Engineer: The target is a bacterial PD(D/E)XK endonuclease domain-containing protein, with this sequence: MEVIEPEAKSFLDLALDRGYKIEKCSREMSRKGIDFNMKGVYKARNKEVHMLVAVKRRKSPKPSKYLDRWIWIEFKGSGGVDGWIYGIAHFIAFERSHDYIVVSRKALLDYVNSSKGKIRWDLPFVATPREAKYRIYQNPKTRCQITQILSKDIIQLEGAQVWEK

The starting design is an 85-residue minibinder: MALSEESREELRREIERLEEEAARNGGKVTEKMRKEAFSILKSFGIDLMAFMASEFGPKRAIFDTLEELKEFKRALFRFLRGEEE

The two are predicted to dock like this:
Amino acid sequence: MEVIEPEAKSFLDLALDRGYKIEKCSREMSRKGIDFNMKGVYKARNKEVHMLVAVKRRKSPKPSKYLDRWIWIEFKGSGGVDGWIYGIAHFIAFERSHDYIVVSRKALLDYVNSSKGKIRWDLPFVATPREAKYRIYQNPKTRCQITQILSKDIIQLEGAQVWEK
Amino acid sequence: MALSEESREELRREIERLEEEAARNGGKVTEKMRKEAFSILKSFGIDLMAFMASEFGPKRAIFDTLEELKEFKRALFRFLRGEEE
């Protein structure tokens, strides 16, 4: 029996219900932020289609319109290393109060890189994470670096899916 | 189970209808057309994650021109046939 990380359990249930199979992530993949190595059910003549998925859990256990509206993007992780947006996941699954937004990581990366005038790298970093709406917050101790963007902007990306809990 | 030959042909006609629309739009594919393409794929039960992972890997499945839409169509039917690796 494979062990699935507790924070991704609800996403796992949805994936299994949709007929996906889950394989254990290698230690290397796990260190790189991958929560699931999924195999699709649509079996053409190809042997297997592997999908690397990173699940971004909710910040709060209680339903929140604010947290459902604003999605965190990590440009730098702890220690200033490249954030998960530059990682190896094929898909990111953002958890909300009642669903998950499943989106191509590369499509999201291209969106945030090409969204001229939205993410204001040209302005001073903000003092708190909540202020970082298309602005940059950098934690002075960990040097992690994040912004928040609207969930509706992510949902509009081509191929994005919303999986109801 | 894979799509029947009849369903694959119907799917092909639906995508070709979008190609005709793009041709009438100066060879440009709008956001509305892209959303419709993915809606069509969903209606035929296409596993979008598997398709995108298989044919595009870490890349986007985006198409802004008629030529790119034709490439998307070729990738789709390659995926459905299960081309040998």

Where does it sit?

Analyst: Binder Met49 lies against a hydrophobic patch formed by the target's Tyr20, Met51, Phe91, Val102 and Trp163. Nearby, binder Asp47 hydrogen-bonds to target Tyr20 and the Val41 backbone. The binder's second helix meets target Glu158 and Gly159, and a binder loop reaches the target helix bearing Lys106 and Asp110. All structures and outcomes here are computed, not measured, with each effect inferred by comparing the scores of predicted interfaces.

Engineer: Replacements are always in the binder, and the residues they touch are the target's. The first trial changes glutamate 31 to phenylalanine and aspartate 47 to leucine. Glu31 grazes Gln156 and Glu158, while Asp47 makes those two hydrogen bonds. What happens?

Analyst: It ranks worse, with no reliable placement on the target, so we keep the starting design. Leucine's side chain cannot hydrogen-bond, which may matter, though Phe31 could also be responsible.

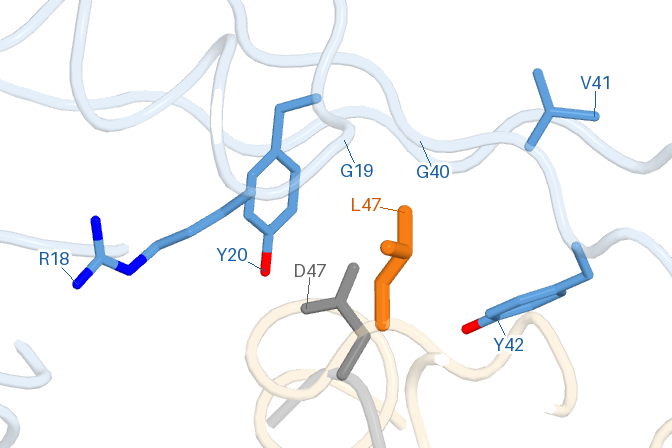
Aspartate 47 to leucine near target Tyr20 and Val41, with the old side chain gray, the new one orange and target residues blue. Throughout, dashed lines are the polar contacts of just the one model drawn; only those that persist from model to model count as bonds in the text.

Engineer: What about arginine 60 to lysine and glutamate 85 to aspartate? Arg60 lies against Lys106 and Ala107 and forms a salt bridge with Asp110. Glu85 has no lasting contact.

Analyst: Predicted binding is about unchanged, and neither is kept. Lys60 only brushes Asp110, and binder Met49 loses Tyr20 and Met51. The salt bridge seems dispensable, at least with the positive charge preserved.

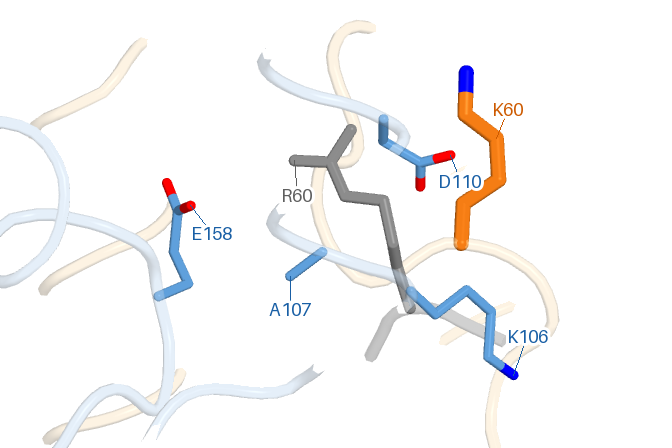
Arginine 60 to lysine beside target Lys106, Ala107 and Asp110.

Engineer: Next come arginine 12 to glutamate and alanine 50 to glutamate. Arg12 is free of the target, and Ala50 touches Val49.

Analyst: This ranks better and becomes the working design. Glu50 stretches along Gly40, Val41, Tyr42, Val49 and Met51, hydrogen-bonding to the backbone of Val41 and Tyr42. Its longer reach plausibly helps, although Glu12, still without contacts, also changes the binder's charge.

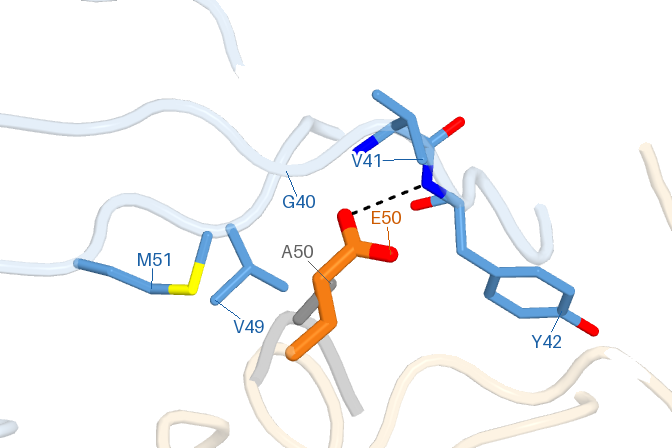
Alanine 50 to glutamate among target Gly40, Val41, Tyr42, Val49 and Met51.

Engineer: And alanine 53 to valine with serine 54 to isoleucine? Ala53 nestles against Met51, His90 and Phe91, and Ser54 skims Val49.

Analyst: That pair is inferior by the score and gives no dependable pose. Both side chains branch close to the backbone, so they may crowd a snug surface or strain the helix end.

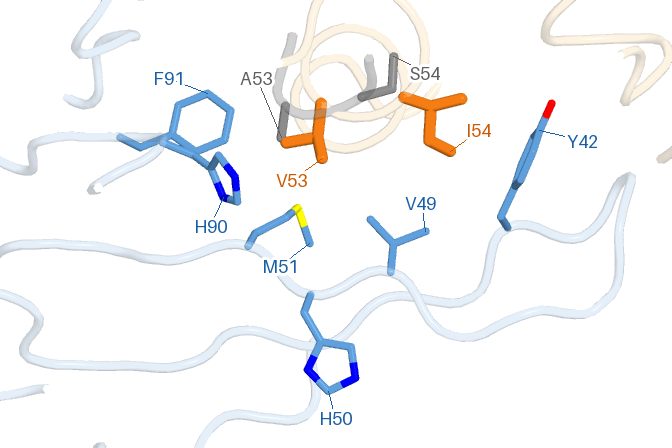
Alanine 53 to valine and serine 54 to isoleucine near target Val49, Met51, His90 and Phe91.

Engineer: Consider arginine 34 to tyrosine and arginine 60 to leucine. In the working design, these arginines lightly touch Glu158 and Asp110, respectively.

Analyst: Predicted binding is far weaker, and the binder's position is uncertain. Two positive charges disappear beside acidic target residues, so even light contacts may reflect useful attraction.

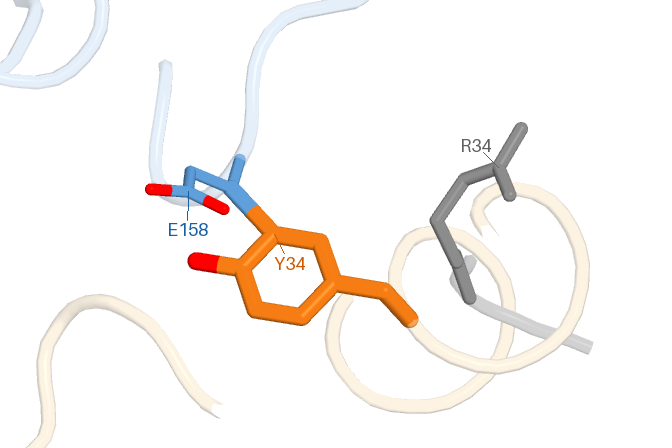
Arginine 34 to tyrosine near target Glu158.

Engineer: This trial combines glutamate 31 to leucine, glycine 57 to alanine, alanine 61 to glycine and phenylalanine 63 to isoleucine. Glu31 grazes Gln156. Ala61 touches Asp110 and Tyr111, with backbone hydrogen bonds to Asp110 and Glu158. The other two make no stable contact.

Analyst: It is expected to be a far stronger binder, and all four enter the working design. Leu31 rests on Gln156, Ala57 brushes Lys106, and Gly61 keeps only the Asp110 bond. Ile63 lies against Glu158 and bonds to it through its own backbone. Binder Pro58 gains a backbone bond to Lys106, and binder Arg34 bonds to Gln156's backbone, though it nears the like-charged Lys116. Glycine's flexibility may let the loop settle better, but no replacement can take sole credit.

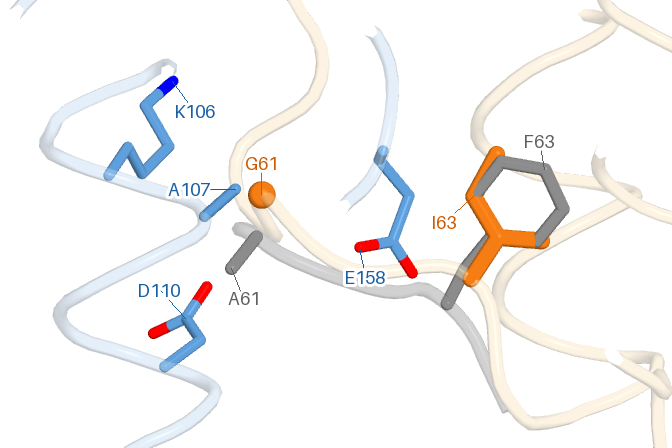
Alanine 61 to glycine and phenylalanine 63 to isoleucine near target Asp110 and Glu158, with the old binder laid onto the new pose.

Engineer: How do arginine 60 to glutamine and isoleucine 62 to threonine fare? Arg60 just reaches Lys106 and Asp110, while Ile62 sits against Ala107, Asp110 and Glu158.

Analyst: They rank worse. The binder shifts, with Gln60 hydrogen-bonding to Glu158, and Thr62 touching Tyr111 and bonding to Lys116. Binder Arg34 loses its salt bridge to Glu158. The new bonds apparently do not repay what is lost.

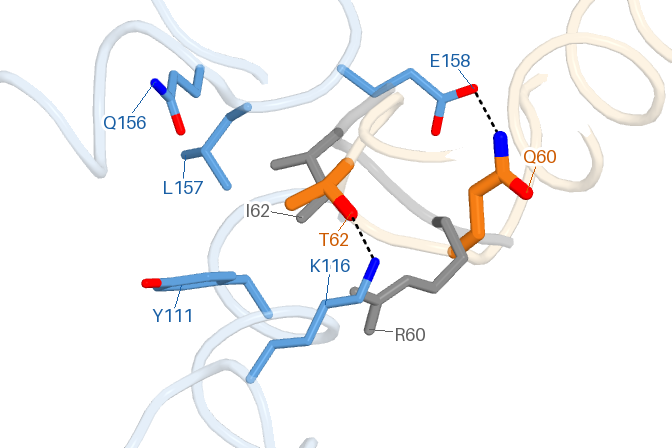
Isoleucine 62 to threonine and arginine 60 to glutamine near target Tyr111, Lys116 and Glu158, with the old binder laid onto the new pose.

Engineer: Now take methionine 1 to arginine, phenylalanine 38 to asparagine, glutamate 50 to aspartate and phenylalanine 79 to tyrosine. Met1 has no regular partner, Phe38 covers Glu158 and Gly159, and Phe79 meets Tyr42. Glu50 touches Gly40 and Tyr42, bonding to the latter's backbone.

Analyst: The result is far inferior by the score. Arg1 skims Tyr42 through Ala44, Asn38 hardly reaches Glu158, and Tyr79 moves to Arg45. Asp50 touches Val49 and Met51 without the hydrogen bond. Losing the broad ring at 38 is one plausible cause among several.

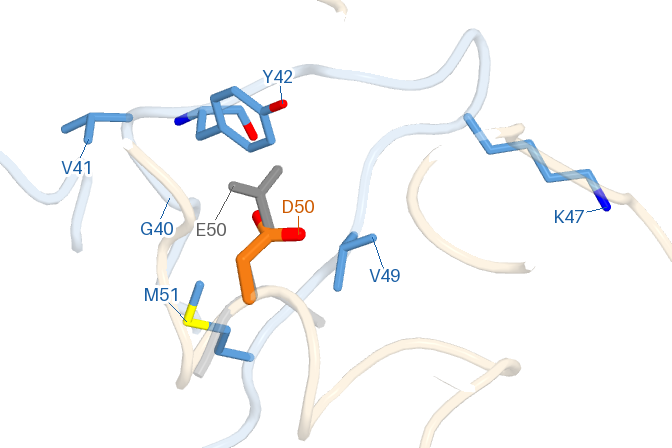
Glutamate 50 to aspartate near target Gly40, Tyr42, Val49 and Met51.

Engineer: What of alanine 2 to isoleucine and isoleucine 62 to tyrosine? Ala2 makes no lasting contact, and Ile62 still meets Ala107, Asp110 and Glu158.

Analyst: Predicted binding is much weaker. Ile2 stays clear, while Tyr62 trades those partners for Lys116. The bonds from binder Pro58 to Lys106 and binder Arg34 to Gln156 disappear. The ring probably cannot fit where isoleucine sits.

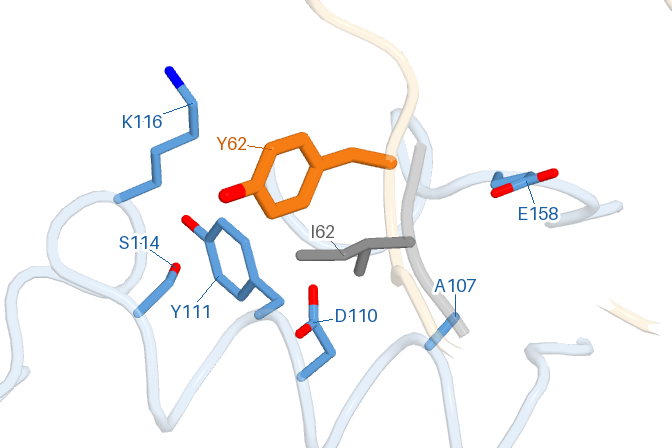
Isoleucine 62 to tyrosine near target Ala107, Asp110, Lys116 and Glu158.

Engineer: Then there are glutamate 55 to aspartate and glycine 61 to alanine. Glu55 forms a salt bridge with Lys47, and Gly61's backbone bonds to Asp110.

Analyst: This ranks far worse. The shorter Asp55 no longer reaches Lys47. Ala61 regains its earlier contacts, but binder Pro58 loses its Lys106 bond. Either the missing salt bridge or a repositioned loop could outweigh the added contacts.

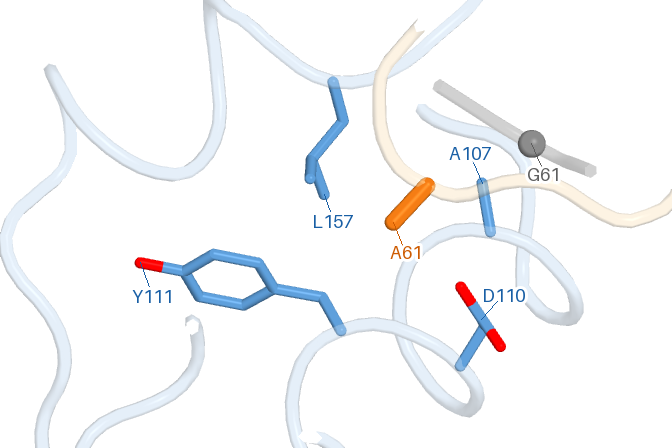
Glycine 61 to alanine beside target Asp110 and Tyr111, with the old binder laid onto the new pose.

Engineer: Suppose we change alanine 53 to aspartate and phenylalanine 79 to aspartate. Ala53 touches Met51 and His90, and Phe79 touches Tyr42.

Analyst: A far weaker binder is expected, with no trustworthy pose. Burying a charge at 53 is likely costly, and so is exchanging the aromatic contact at 79 for an acid.

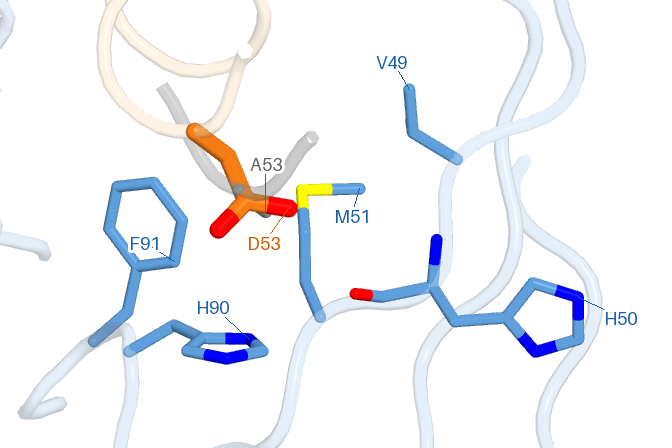
Alanine 53 to aspartate near target Met51, His90 and Phe91.

Engineer: How about methionine 52 to phenylalanine and alanine 53 to leucine? Met52 brushes Phe91, Ser104 and Glu158, and Ala53 has the same partners as before.

Analyst: By the score it is far inferior, and no convincing complex emerges. Both replacements are hydrophobic, so bulk or shape is the likelier problem.

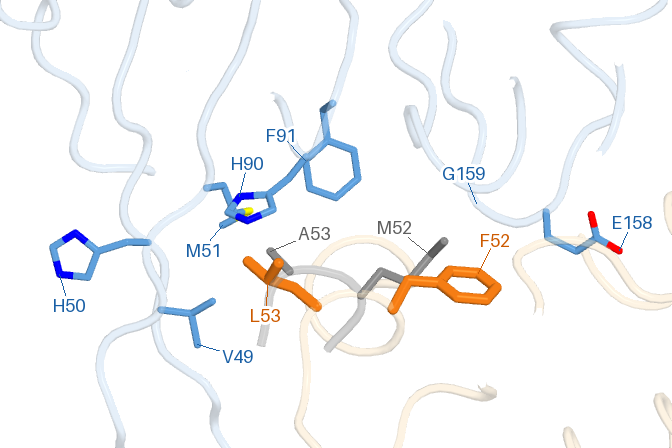
Alanine 53 to leucine and methionine 52 to phenylalanine near target Met51, His90, Phe91 and Glu158.

Engineer: Next are lysine 32 to glutamate and leucine 48 to threonine. Lys32 has no steady partner, and Leu48 rests on Gly159.

Analyst: Predicted binding is stronger, so both join the working design. Glu32 stays off the target, and Thr48 only grazes Gln161. The contacts do not explain the gain.

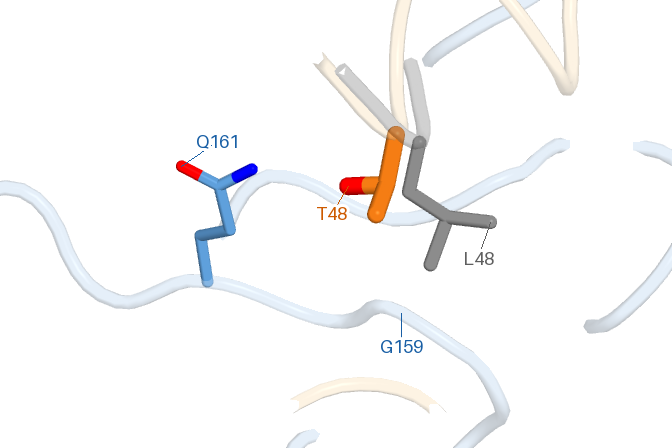
Leucine 48 to threonine near target Gly159 and Gln161.

Engineer: And phenylalanine 56 to glycine with aspartate 64 to tyrosine? Phe56 makes no stable contact. Asp64 forms a salt bridge with Lys116 but lies near the like-charged Glu158.

Analyst: It ranks worse. Tyr64 only skims Asp110, Tyr111, Ser114 and Lys116, and binder Arg34 loses its Gln156 bond. Gly56 has no contact either, but it might loosen the loop.

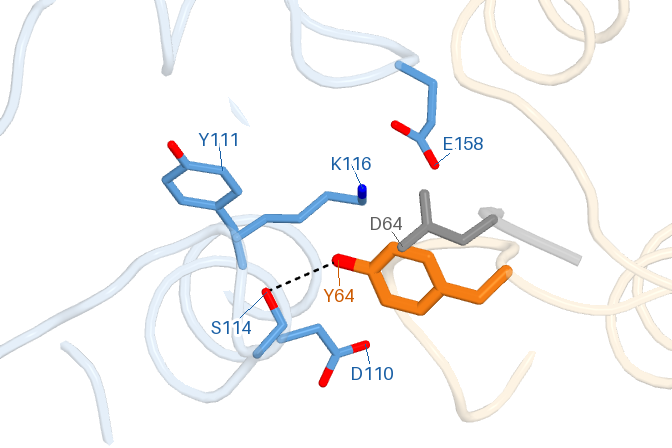
Aspartate 64 to tyrosine near target Asp110, Tyr111, Ser114 and Lys116.

Engineer: Take phenylalanine 38 to tyrosine, aspartate 47 to glutamine, glutamate 50 to isoleucine and glycine 82 to glutamate. Phe38 covers Glu158 and Gly159, Asp47 bonds to Tyr20, and Gly82 grazes Arg45. Glu50 touches Gly40 and Met51 and bonds to the Val41 and Lys43 backbone.

Analyst: Predicted binding is far weaker, without a reliable pose. Disturbing two neighboring hydrogen-bonding residues may contribute, but the four effects cannot be separated.

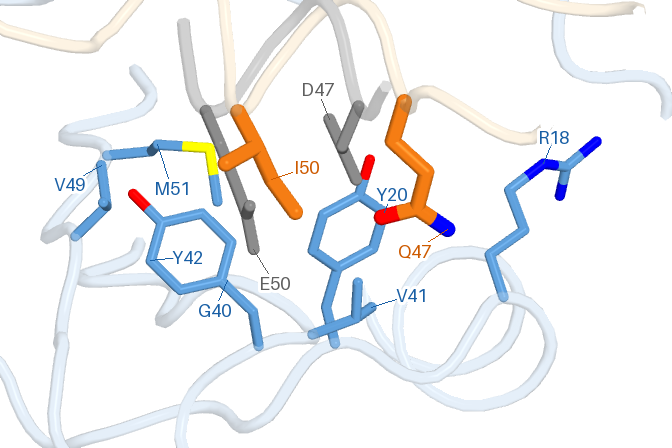
Glutamate 50 to isoleucine and aspartate 47 to glutamine near target Tyr20, Gly40, Val41 and Met51.

Engineer: What about lysine 28 to glutamate with aspartate 64 to tyrosine? Lys28 has no regular contact, and Asp64 still pairs with Lys116, close to Glu158.

Analyst: This is superior by the score and becomes the working design. Tyr64 lies against Lys116, which Glu28 also brushes, and binder Arg34 no longer sits near that lysine. Reduced repulsion may help. Since Tyr64 also appears in a worse-ranking trial, its partner replacement evidently matters, with Glu28 helping, Gly56 hurting, or both.

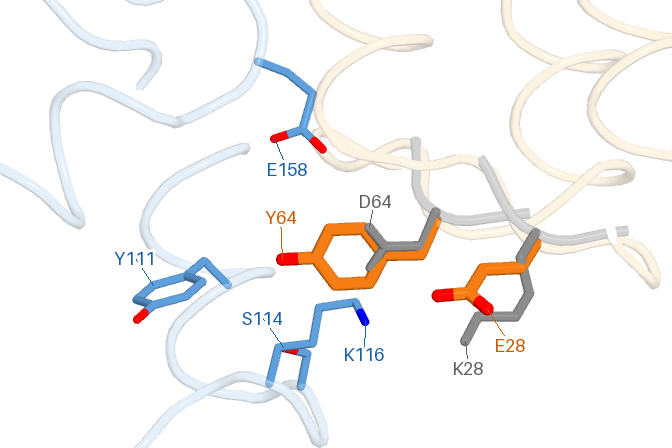
Aspartate 64 to tyrosine and lysine 28 to glutamate near target Lys116 and Glu158.

Engineer: Now methionine 1 to tyrosine and alanine 53 to arginine. Met1 skims Lys43 and Ala44, while Ala53 fits against Met51, His90 and Phe91.

Analyst: It ranks far worse and cannot be placed with confidence. Every larger residue tried at 53 accompanies such a loss, suggesting a tight space, although none is tested alone.

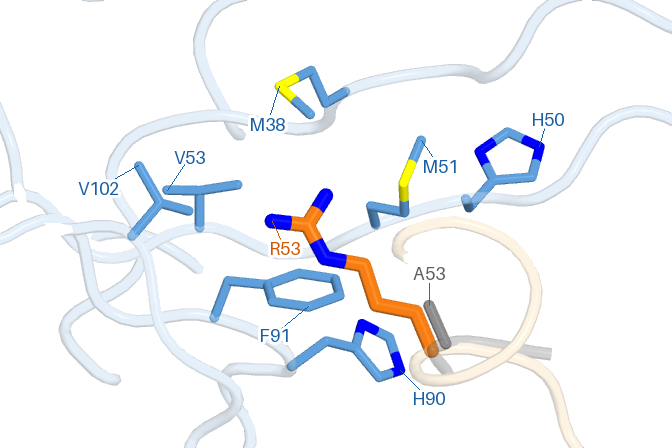
Alanine 53 to arginine near target Met51, His90 and Phe91, with the variant laid onto the earlier design's pose.

Engineer: And leucine 31 to glutamate with glutamate 50 to proline? Leu31 rests on Gln156. Glu50 touches Gly40, Val49 and Met51 and bonds to the Val41 backbone.

Analyst: Predicted binding stays about level, so the working design stands. Glu31 still meets Gln156. Pro50 keeps Val49 and Met51 without the hydrogen bond, and binder Ala53 loses Phe91. Neither Leu31 nor that bond appears essential here.

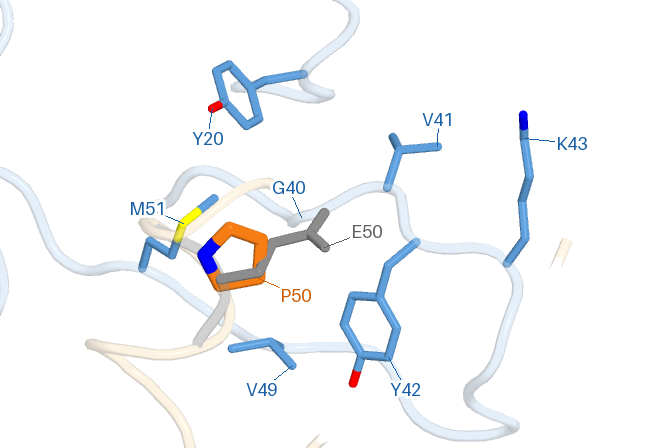
Glutamate 50 to proline near target Gly40, Val41, Val49 and Met51.

Engineer: Which design is best overall?

Analyst: The one that adds Glu28 and Tyr64, retaining Glu12, Leu31, Glu32, Thr48, Glu50, Ala57, Gly61 and Ile63. It ranks far better than the start, with a confidently predicted interface: MALSEESREELEREIERLEEEAARNGGEVTLEMRKEAFSILKSFGIDTMEFMASEFAPKRGIIYTLEELKEFKRALFRFLRGEEE

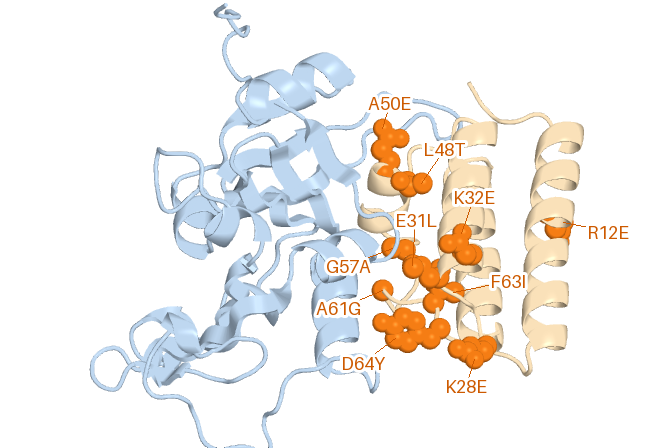
The final complex, with the target pale blue, the binder pale orange and side chains that differ from the start as orange spheres.

Engineer: So what does this target want from a binder?

Analyst: The predictions favor hydrophobic Met49 against target Phe91 and Val102, with a small Ala53 against Met51, His90 and Phe91. They favor binder Asp47 bonding to target Tyr20, Glu55 reaching Lys47, and Arg34 and Phe38 meeting Glu158. In the binder's loop, they favor flexible Gly61 and aliphatic Ile62 and Ile63, with backbone bonds to target Lys106, Asp110 and Glu158. Glu28 and Tyr64 together suit target Lys116. Binder positions 31 and 50 appear more tolerant, and 60 accepts arginine or lysine.

Because replacements come in groups, each preference is an inference. The predictions argue against bulk or charge at 53, an aromatic or polar residue at 62, shortening 55, and removing the positive charges facing target Asp110 and Glu158.